# Mutations in a minibinder designed against cytochrome c

The target was cytochrome c from Alphaproteobacteria.

Target sequence: MVGIALGAAALAGGWIWLRAKSSGIDYTDSAQVAQGKALYLTHCASCHGEQLQGEPDWQTRKPTGELPAPPHDSSGHTWHHPEQQLFAIIKHGMARFAPPGYKTAMPSFVGVMTDAEIRSVLAYIESTWPPEIHQRRAALDKR

Starting binder sequence: QKLAEFYYKMLKYSEKVRENPEKFTIEEMAEKLAEYVEFYGPPGVFPLSKEQFEKKSKEELINYFDYLLQ

The two are predicted to dock like this:
Amino acid sequence: MVGIALGAAALAGGWIWLRAKSSGIDYTDSAQVAQGKALYLTHCASCHGEQLQGEPDWQTRKPTGELPAPPHDSSGHTWHHPEQQLFAIIKHGMARFAPPGYKTAMPSFVGVMTDAEIRSVLAYIESTWPPEIHQRRAALDKR
Amino acid sequence: QKLAEFYYKMLKYSEKVRENPEKFTIEEMAEKLAEYVEFYGPPGVFPLSKEQFEKKSKEELINYFDYLLQ
Repeated sequence: MVGIALGAAALAGGWIWLRAKSSGIDYTDSAQVAQGKALYLTHCASCHGEQLQGEPDWQTRKPTGELPAPPHDSSGHTWHHPEQQLFAIIKHGMARFAPPGYKTAMPSFVGVMTDAEIRSVLAYIESTWPPEIHQRRAALDKR
Repeated sequence: QKLAEFYYKMLKYSEKVRENPEKFTIEEMAEKLAEYVEFYGPPGVFPLSKEQFEKKSKEELINYFDYLLQ
């Protein structure tokens, strides 16, 4: 019984490390995380919050029709997304992925941040999530 | 793989609902939202049962699906 629990934790840790190596996003890399934090504060925090808390009432559509910026901390649903989708949304903006007529204030960052800089932002965001969220993401990916 | 497959399945469902909402019943949409809640669990979900979702208007259910894009 104890050996099974230890084995499951080891496999989850190995999967997390392998994903970081292949994606170029490593929330345990303090240098990448530090760069990501600076970029997040510069480009993202005005809408998503300096504490990643999102806009007030983020689950309620604005009178102008768009959804407010959601939290990026673990209280929101950012951790539900595949990592490559998060990357694509930041790079290309939300309008590319929404049906026609969908109102969004999330812009494209092409020409504003490089791919490596976008990856650093994601490393920072992911570094803010508690270990339980990372373990659950790994477990869900294996179900 | 499984996380991405589930997420994109839900995303495609939500796109179909938004394109033709009259083709979907409140019960069908509530079942899909309950499936989402069961897959992920808290935090970050609306902790509602299928029965609770079924009491919402279609507009409210569509709004819940819109959050899947964020």

All structures and outcomes below were computed rather than measured, so the effects are plausible but untested predictions.

## 1. Tyrosine 7 to phenylalanine

Mutating tyrosine 7 to phenylalanine in the binder's first helix left predicted binding essentially unchanged. Tyr7 had hydrogen-bonded to target His81 and Gln85 while resting against them and Pro82. Phenylalanine lacked the hydroxyl for those bonds, but kept the packing and also reached target His80, which may have compensated. The starting design remained the reference.

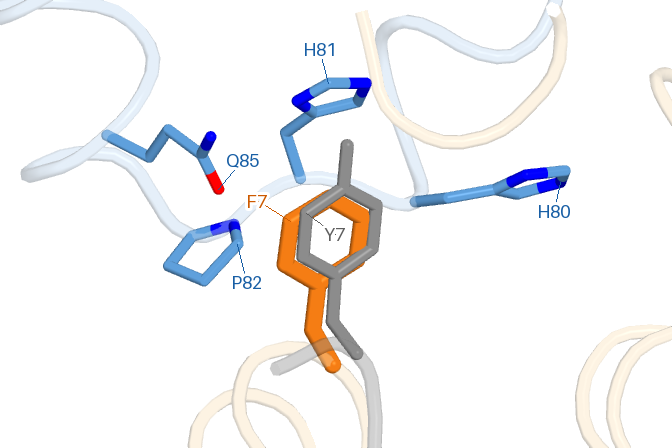
Tyrosine 7 to phenylalanine near target His80, His81, Pro82 and Gln85, with the old side chain gray, the new one orange and target residues blue. Dashes in these pictures mark polar contacts in a single prediction; the text counts only contacts that most of the models share.

## 2. Glutamine 70 to phenylalanine

Changing the binder's final residue, glutamine 70, to phenylalanine had no clear effect on predicted affinity and was not kept. Gln70 had lain against target Leu67, Pro70 and His77, with a backbone hydrogen bond to His81. The ring instead met target Met94, Ala98, Pro99 and Tyr102, a largely nonpolar patch, apparently an even exchange.

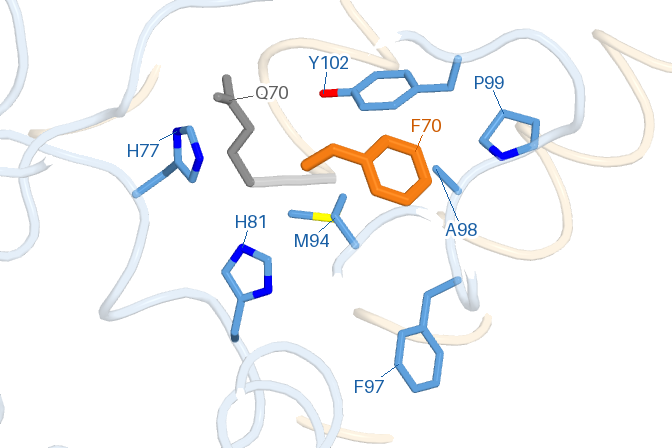
Glutamine 70 to phenylalanine, with target His77, His81, Met94, Ala98, Pro99 and Tyr102.

## 3. Glutamine 70 to asparagine

With glutamine 70 changed to asparagine, the ranking again held level, and the reference stood. The shorter amide gave up the glutamine's contacts and touched only target Met94. Together with the previous variant, this suggested that the terminal side chain mattered little.

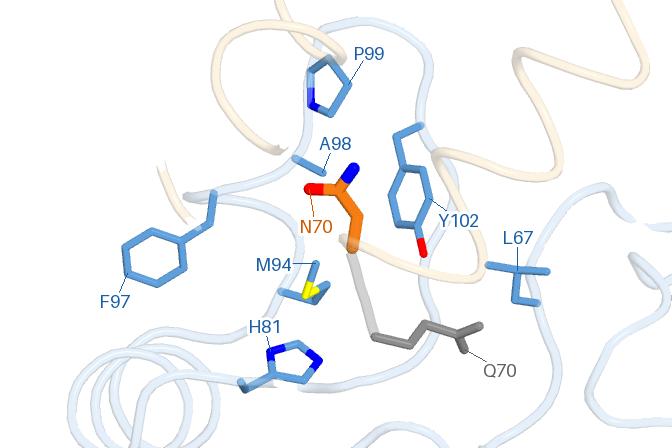
Glutamine 70 to asparagine, with target Leu67, His81 and Met94.

## 4. Glutamate 15 to arginine

Predicted affinity increased when glutamate 15, in the first helix, was mutated to arginine. Glu15 had only grazed target Phe97, whereas Arg15 hydrogen-bonded to that residue's backbone and leaned on target Pro99. Its longer reach, and its ability to donate a hydrogen bond to a carbonyl, probably suited this loop. This variant became the reference.

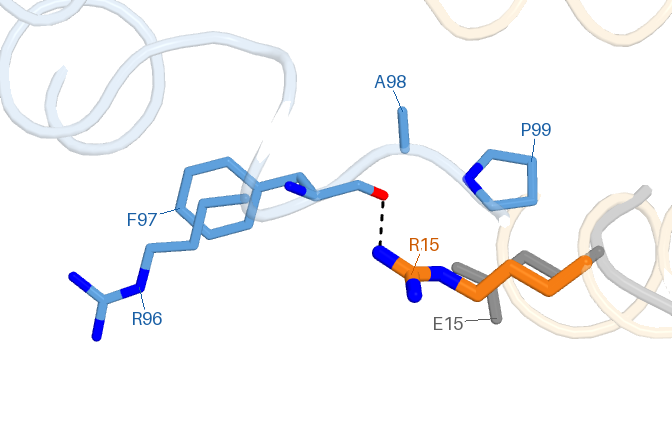
Glutamate 15 to arginine beside target Arg96, Phe97, Ala98 and Pro99.

## 5. Tyrosine 7 to arginine

The mutation of tyrosine 7 to arginine was predicted to diminish binding and was discarded. Arg7 preserved the hydrogen bonds to target His81 and Gln85 but no longer packed against Gln85. Binder Leu3 and Tyr8 also lost touch with target Pro82. Hydrogen bonding alone thus seemed insufficient here, and a flat ring probably supported the surrounding packing better than a flexible, charged chain.

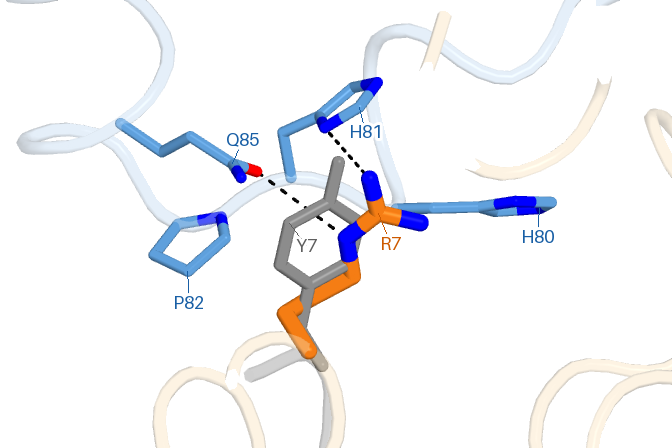
Tyrosine 7 to arginine, with target His80, His81, Pro82 and Gln85.

## 6. Valine 45 to leucine

Replacing valine 45 with leucine, in the loop after the binder's second helix, made no appreciable difference to predicted binding. The longer side chain turned a glancing contact with target His80 into closer packing, while binder Lys2 lost a hydrogen bond to the backbone of target Arg143. Valine was retained.

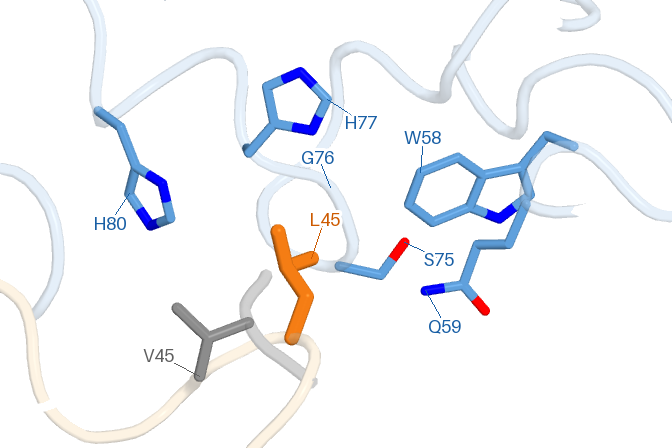
Valine 45 to leucine, with target Trp58, Gln59, His77 and His80.

## 7. Tyrosine 7 to phenylalanine

Retested on the reference carrying Arg15, tyrosine 7 to phenylalanine ranked about level and was not adopted. As before, hydrogen bonds to target His81 and Gln85 were traded for contact with His80, and the ring's other packing survived.

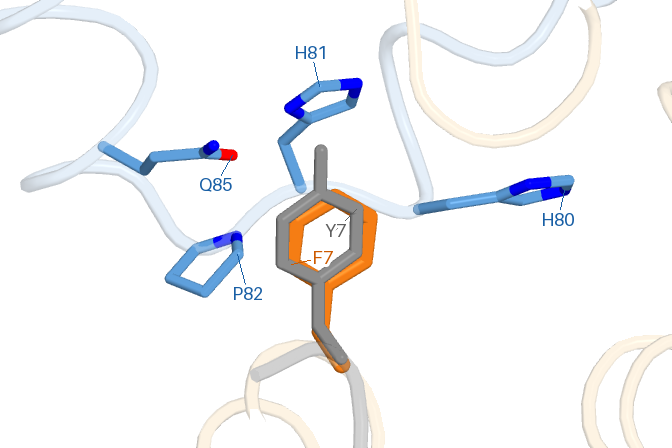
Tyrosine 7 to phenylalanine beside target His80, His81, Pro82 and Gln85.

## 8. Proline 43 to methionine

Predicted affinity was little altered by mutating loop residue proline 43 to methionine. Pro43 had touched target Ile133 and made backbone hydrogen bonds to Trp79 and His80. Met43 lost those bonds but spread across target Trp79, Glu132 and Ile133, and binder Pro42 lost its backbone bond to target Arg136. The added packing may have just offset these losses, and proline stayed.

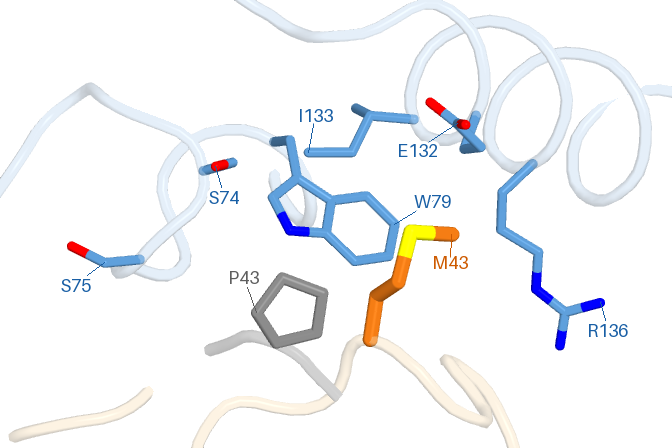
Proline 43 to methionine, with target Trp79, Glu132, Ile133 and Arg136.

## 9. Proline 43 to glutamine

Proline 43 to glutamine was likewise neutral in the predictions and was set aside. Gln43 hydrogen-bonded to the backbone of target Ser74, rested on Trp79 and kept the backbone bond to His80, but left Ile133. The position appeared to tolerate both polar and nonpolar side chains.

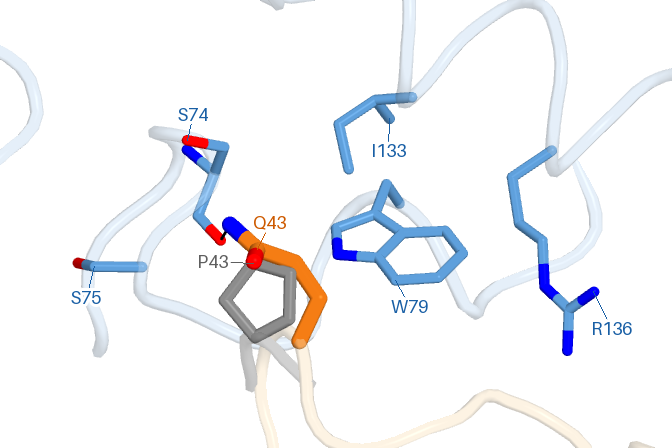
Proline 43 to glutamine, with target Ser74, Trp79, Ile133 and Arg136.

## 10. Tyrosine 40 to asparagine

Mutating tyrosine 40 to asparagine in the second helix reduced predicted binding, so the reference was kept. Tyr40 had nestled among target Trp79, His80 and Leu140 and hydrogen-bonded to the His80 backbone. Of these contacts, Asn40 retained only the packing against His80, although the backbone bond to target Arg136 persisted. The small amide probably could not span the site as the aromatic ring had.

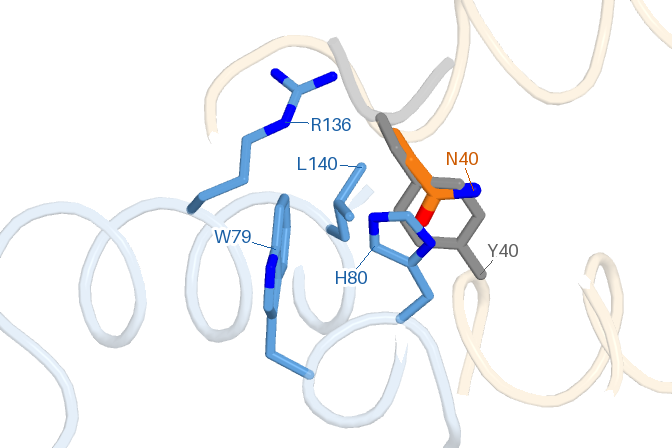
Tyrosine 40 to asparagine, with target Trp79, His80, Arg136 and Leu140.

## 11. Arginine 18 to methionine and valine 45 to proline

A variant combining arginine 18 to methionine, in the first helix, with valine 45 to proline ranked better and became the reference. Arg18 had contacted target Pro99 but sat near the like charge of target Arg61. Neutral Met18 only brushed target Pro99 and Tyr102, and presumably relieved that repulsion.

Pro45 settled against target Gln59, where valine had merely skimmed His80, and may have stiffened the loop. Binder Glu19 also gained contact with target Pro99, while Arg15 lost its bond to the Phe97 backbone. Neither mutation was tested alone, so the gain could not be assigned to either.

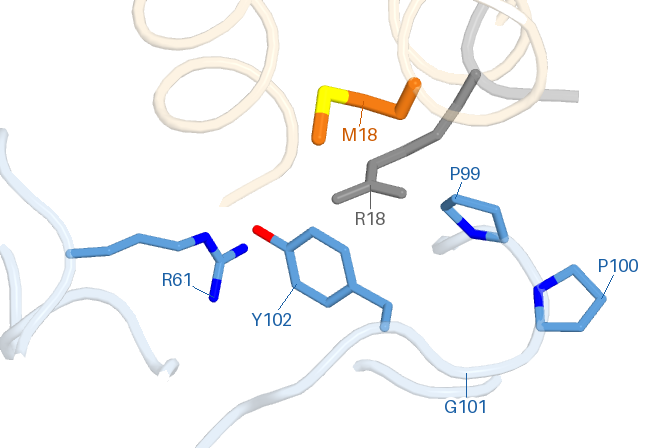
Arginine 18 to methionine, with target Arg61, Pro99 and Tyr102.

## 12. Tyrosine 8 to tryptophan and leucine 69 to tryptophan

Predicted affinity decreased when tyrosine 8 in the first helix and leucine 69 in the fourth were both mutated to tryptophan. Tyr8 had lain against target Pro82 and Gln85 and hydrogen-bonded to the latter, but Trp8 made no lasting contact. Trp69 extended the leucine's contact with target Tyr102 to Phe97, Ala98 and Pro99. The loss at position 8 may have outweighed this, though the effects were not separated. Both mutations were dropped.

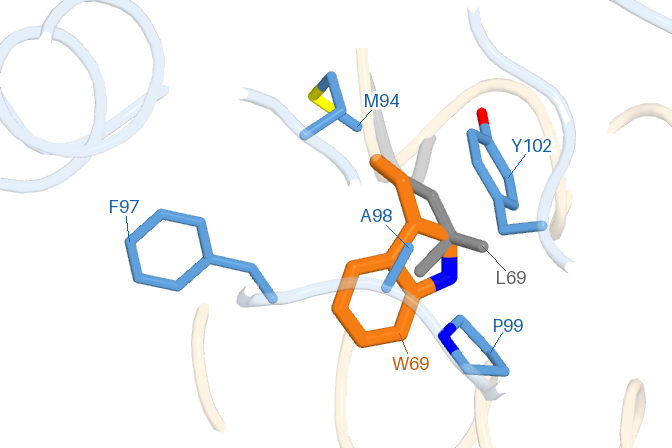
Leucine 69 to tryptophan, with target Phe97, Ala98, Pro99 and Tyr102.

## 13. Phenylalanine 39 to tryptophan

Phenylalanine 39 to tryptophan, in the second helix, ranked far worse and was rejected. Phe39 had rested on target Leu140. Trp39 kept that contact, reached target Arg143 and added a backbone hydrogen bond to Arg136, while binder Tyr8 lost its bond to target Gln85. These contacts did not explain so large a drop.

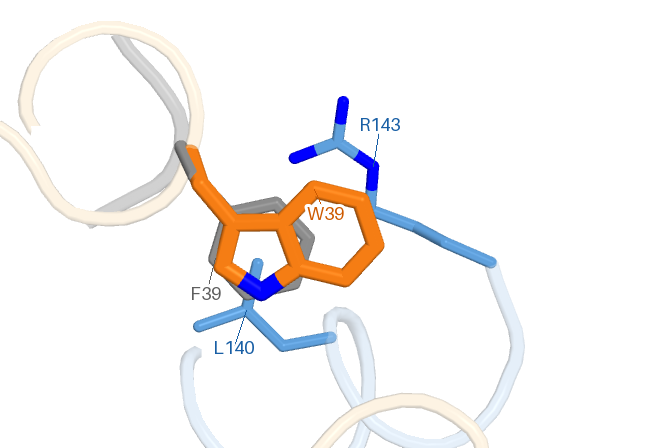
Phenylalanine 39 to tryptophan beside target Leu140 and Arg143.

## 14. Leucine 11 to valine and phenylalanine 39 to methionine

Pairing leucine 11 to valine, in the first helix, with phenylalanine 39 to methionine was predicted to diminish binding sharply. Val11 packed against target Phe97, which leucine had scarcely reached, and Met39 touched target Arg143 as well as Leu140. However, binder Leu3 lost contact with target Pro82 and Arg137, and Gln1 lost its backbone bond to target Asp141. Both replacements of Phe39 had now accompanied large losses, hinting that its shape mattered, although Val11 could have contributed here. Neither mutation was kept.

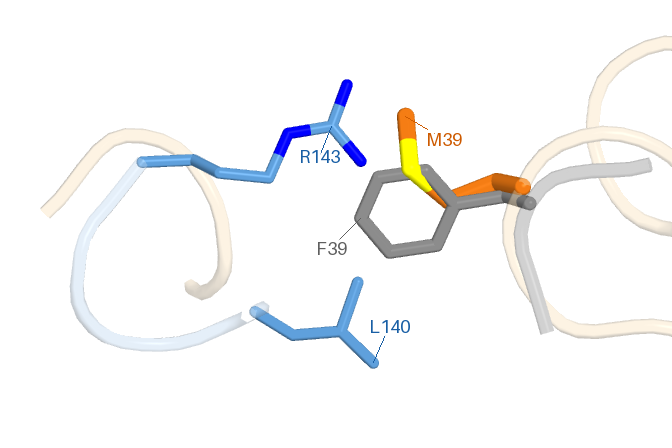
Phenylalanine 39 to methionine beside target Leu140 and Arg143.

## 15. Glutamate 19 to methionine

Mutating glutamate 19 to methionine, in the first helix, greatly improved predicted binding and gave a new reference. Both side chains lay against target Pro99, but an uncharged, hydrophobic one probably suited the proline ring better than a carboxylate, which is costly to shield from water. The binder's loop contacts also shifted: Pro43 gained packing with target Ser74 and Ile133 and a backbone bond to Trp79, while it no longer rested on His80 and Pro45 eased off target Gln59.

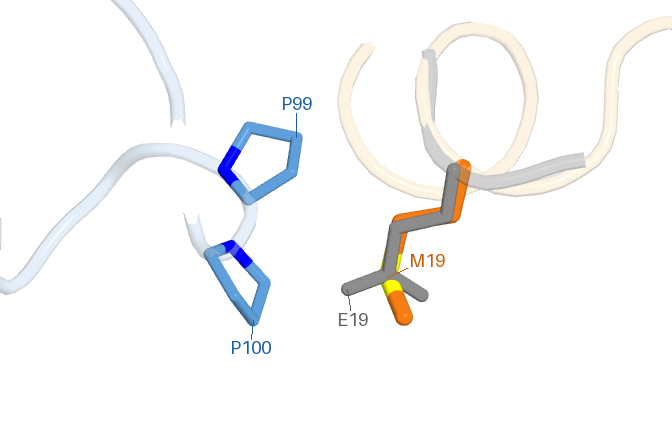
Glutamate 19 to methionine beside target Pro99 and Pro100.

## 16. Tyrosine 7 to phenylalanine

On the reference carrying Met19, tyrosine 7 to phenylalanine reduced predicted affinity and was discarded. Phe7 again gained contact with target His80 and forfeited the hydrogen bond to His81. This time, binder Tyr8 also lost its bond to target Gln85, and Gln70 its backbone bond to target His77. Since the mutation had been neutral earlier, its cost seemed to depend on the rest of the interface.

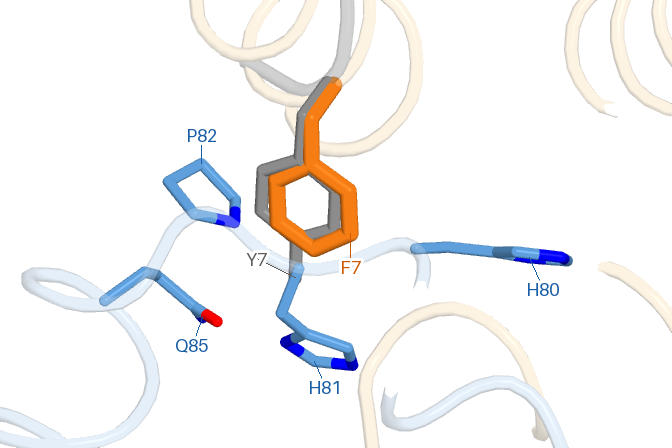
Tyrosine 7 to phenylalanine, with target His80, His81, Pro82 and Gln85.

## The final design and what the target favors

Variant 15 was the best overall, ranking far above the start with a confidently predicted interface. It carried glutamate 15 to arginine, arginine 18 to methionine, glutamate 19 to methionine and valine 45 to proline.

Final binder sequence: QKLAEFYYKMLKYSRKVMMNPEKFTIEEMAEKLAEYVEFYGPPGPFPLSKEQFEKKSKEELINYFDYLLQ

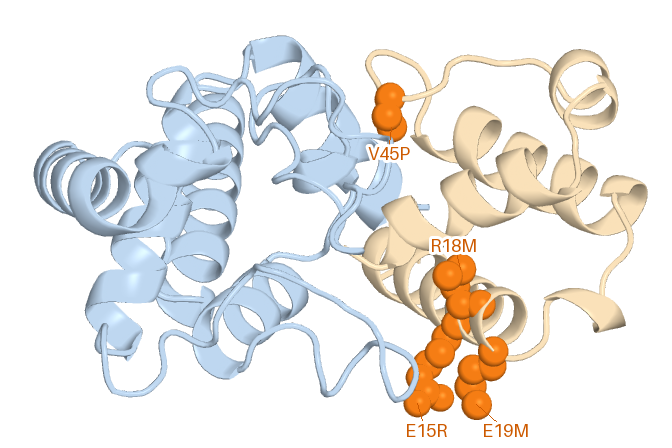
The final complex, with the target pale blue, the binder pale orange and side chains that differ from the start as orange spheres.

The predictions favored an aromatic core: binder Tyr7 and Tyr8 at target Pro82 and Gln85, and Phe39 and Tyr40 at target Leu140, with Tyr40 also meeting Trp79 and His80. Several unmutated binder residues supported it, including Leu3 at target Pro82 and Leu140, Tyr36 at target His80, Tyr67 at target His77, and Asp66 in a salt bridge with target Arg61.

Around target Pro99, the predictions favored arginine at binder position 15 and hydrophobic methionine at 19. Uncharged Met18 and rigid Pro45 were favored as a pair, while positions 43 and 70 tolerated varied side chains. The changes to avoid, on these predictions, were arginine at 7, a small amide at 40, tryptophan at 39 and, in the final background, loss of the Tyr7 hydroxyl. Less certainly, they also disfavored tryptophan at 8, methionine at 39 and positive charge near target Arg61.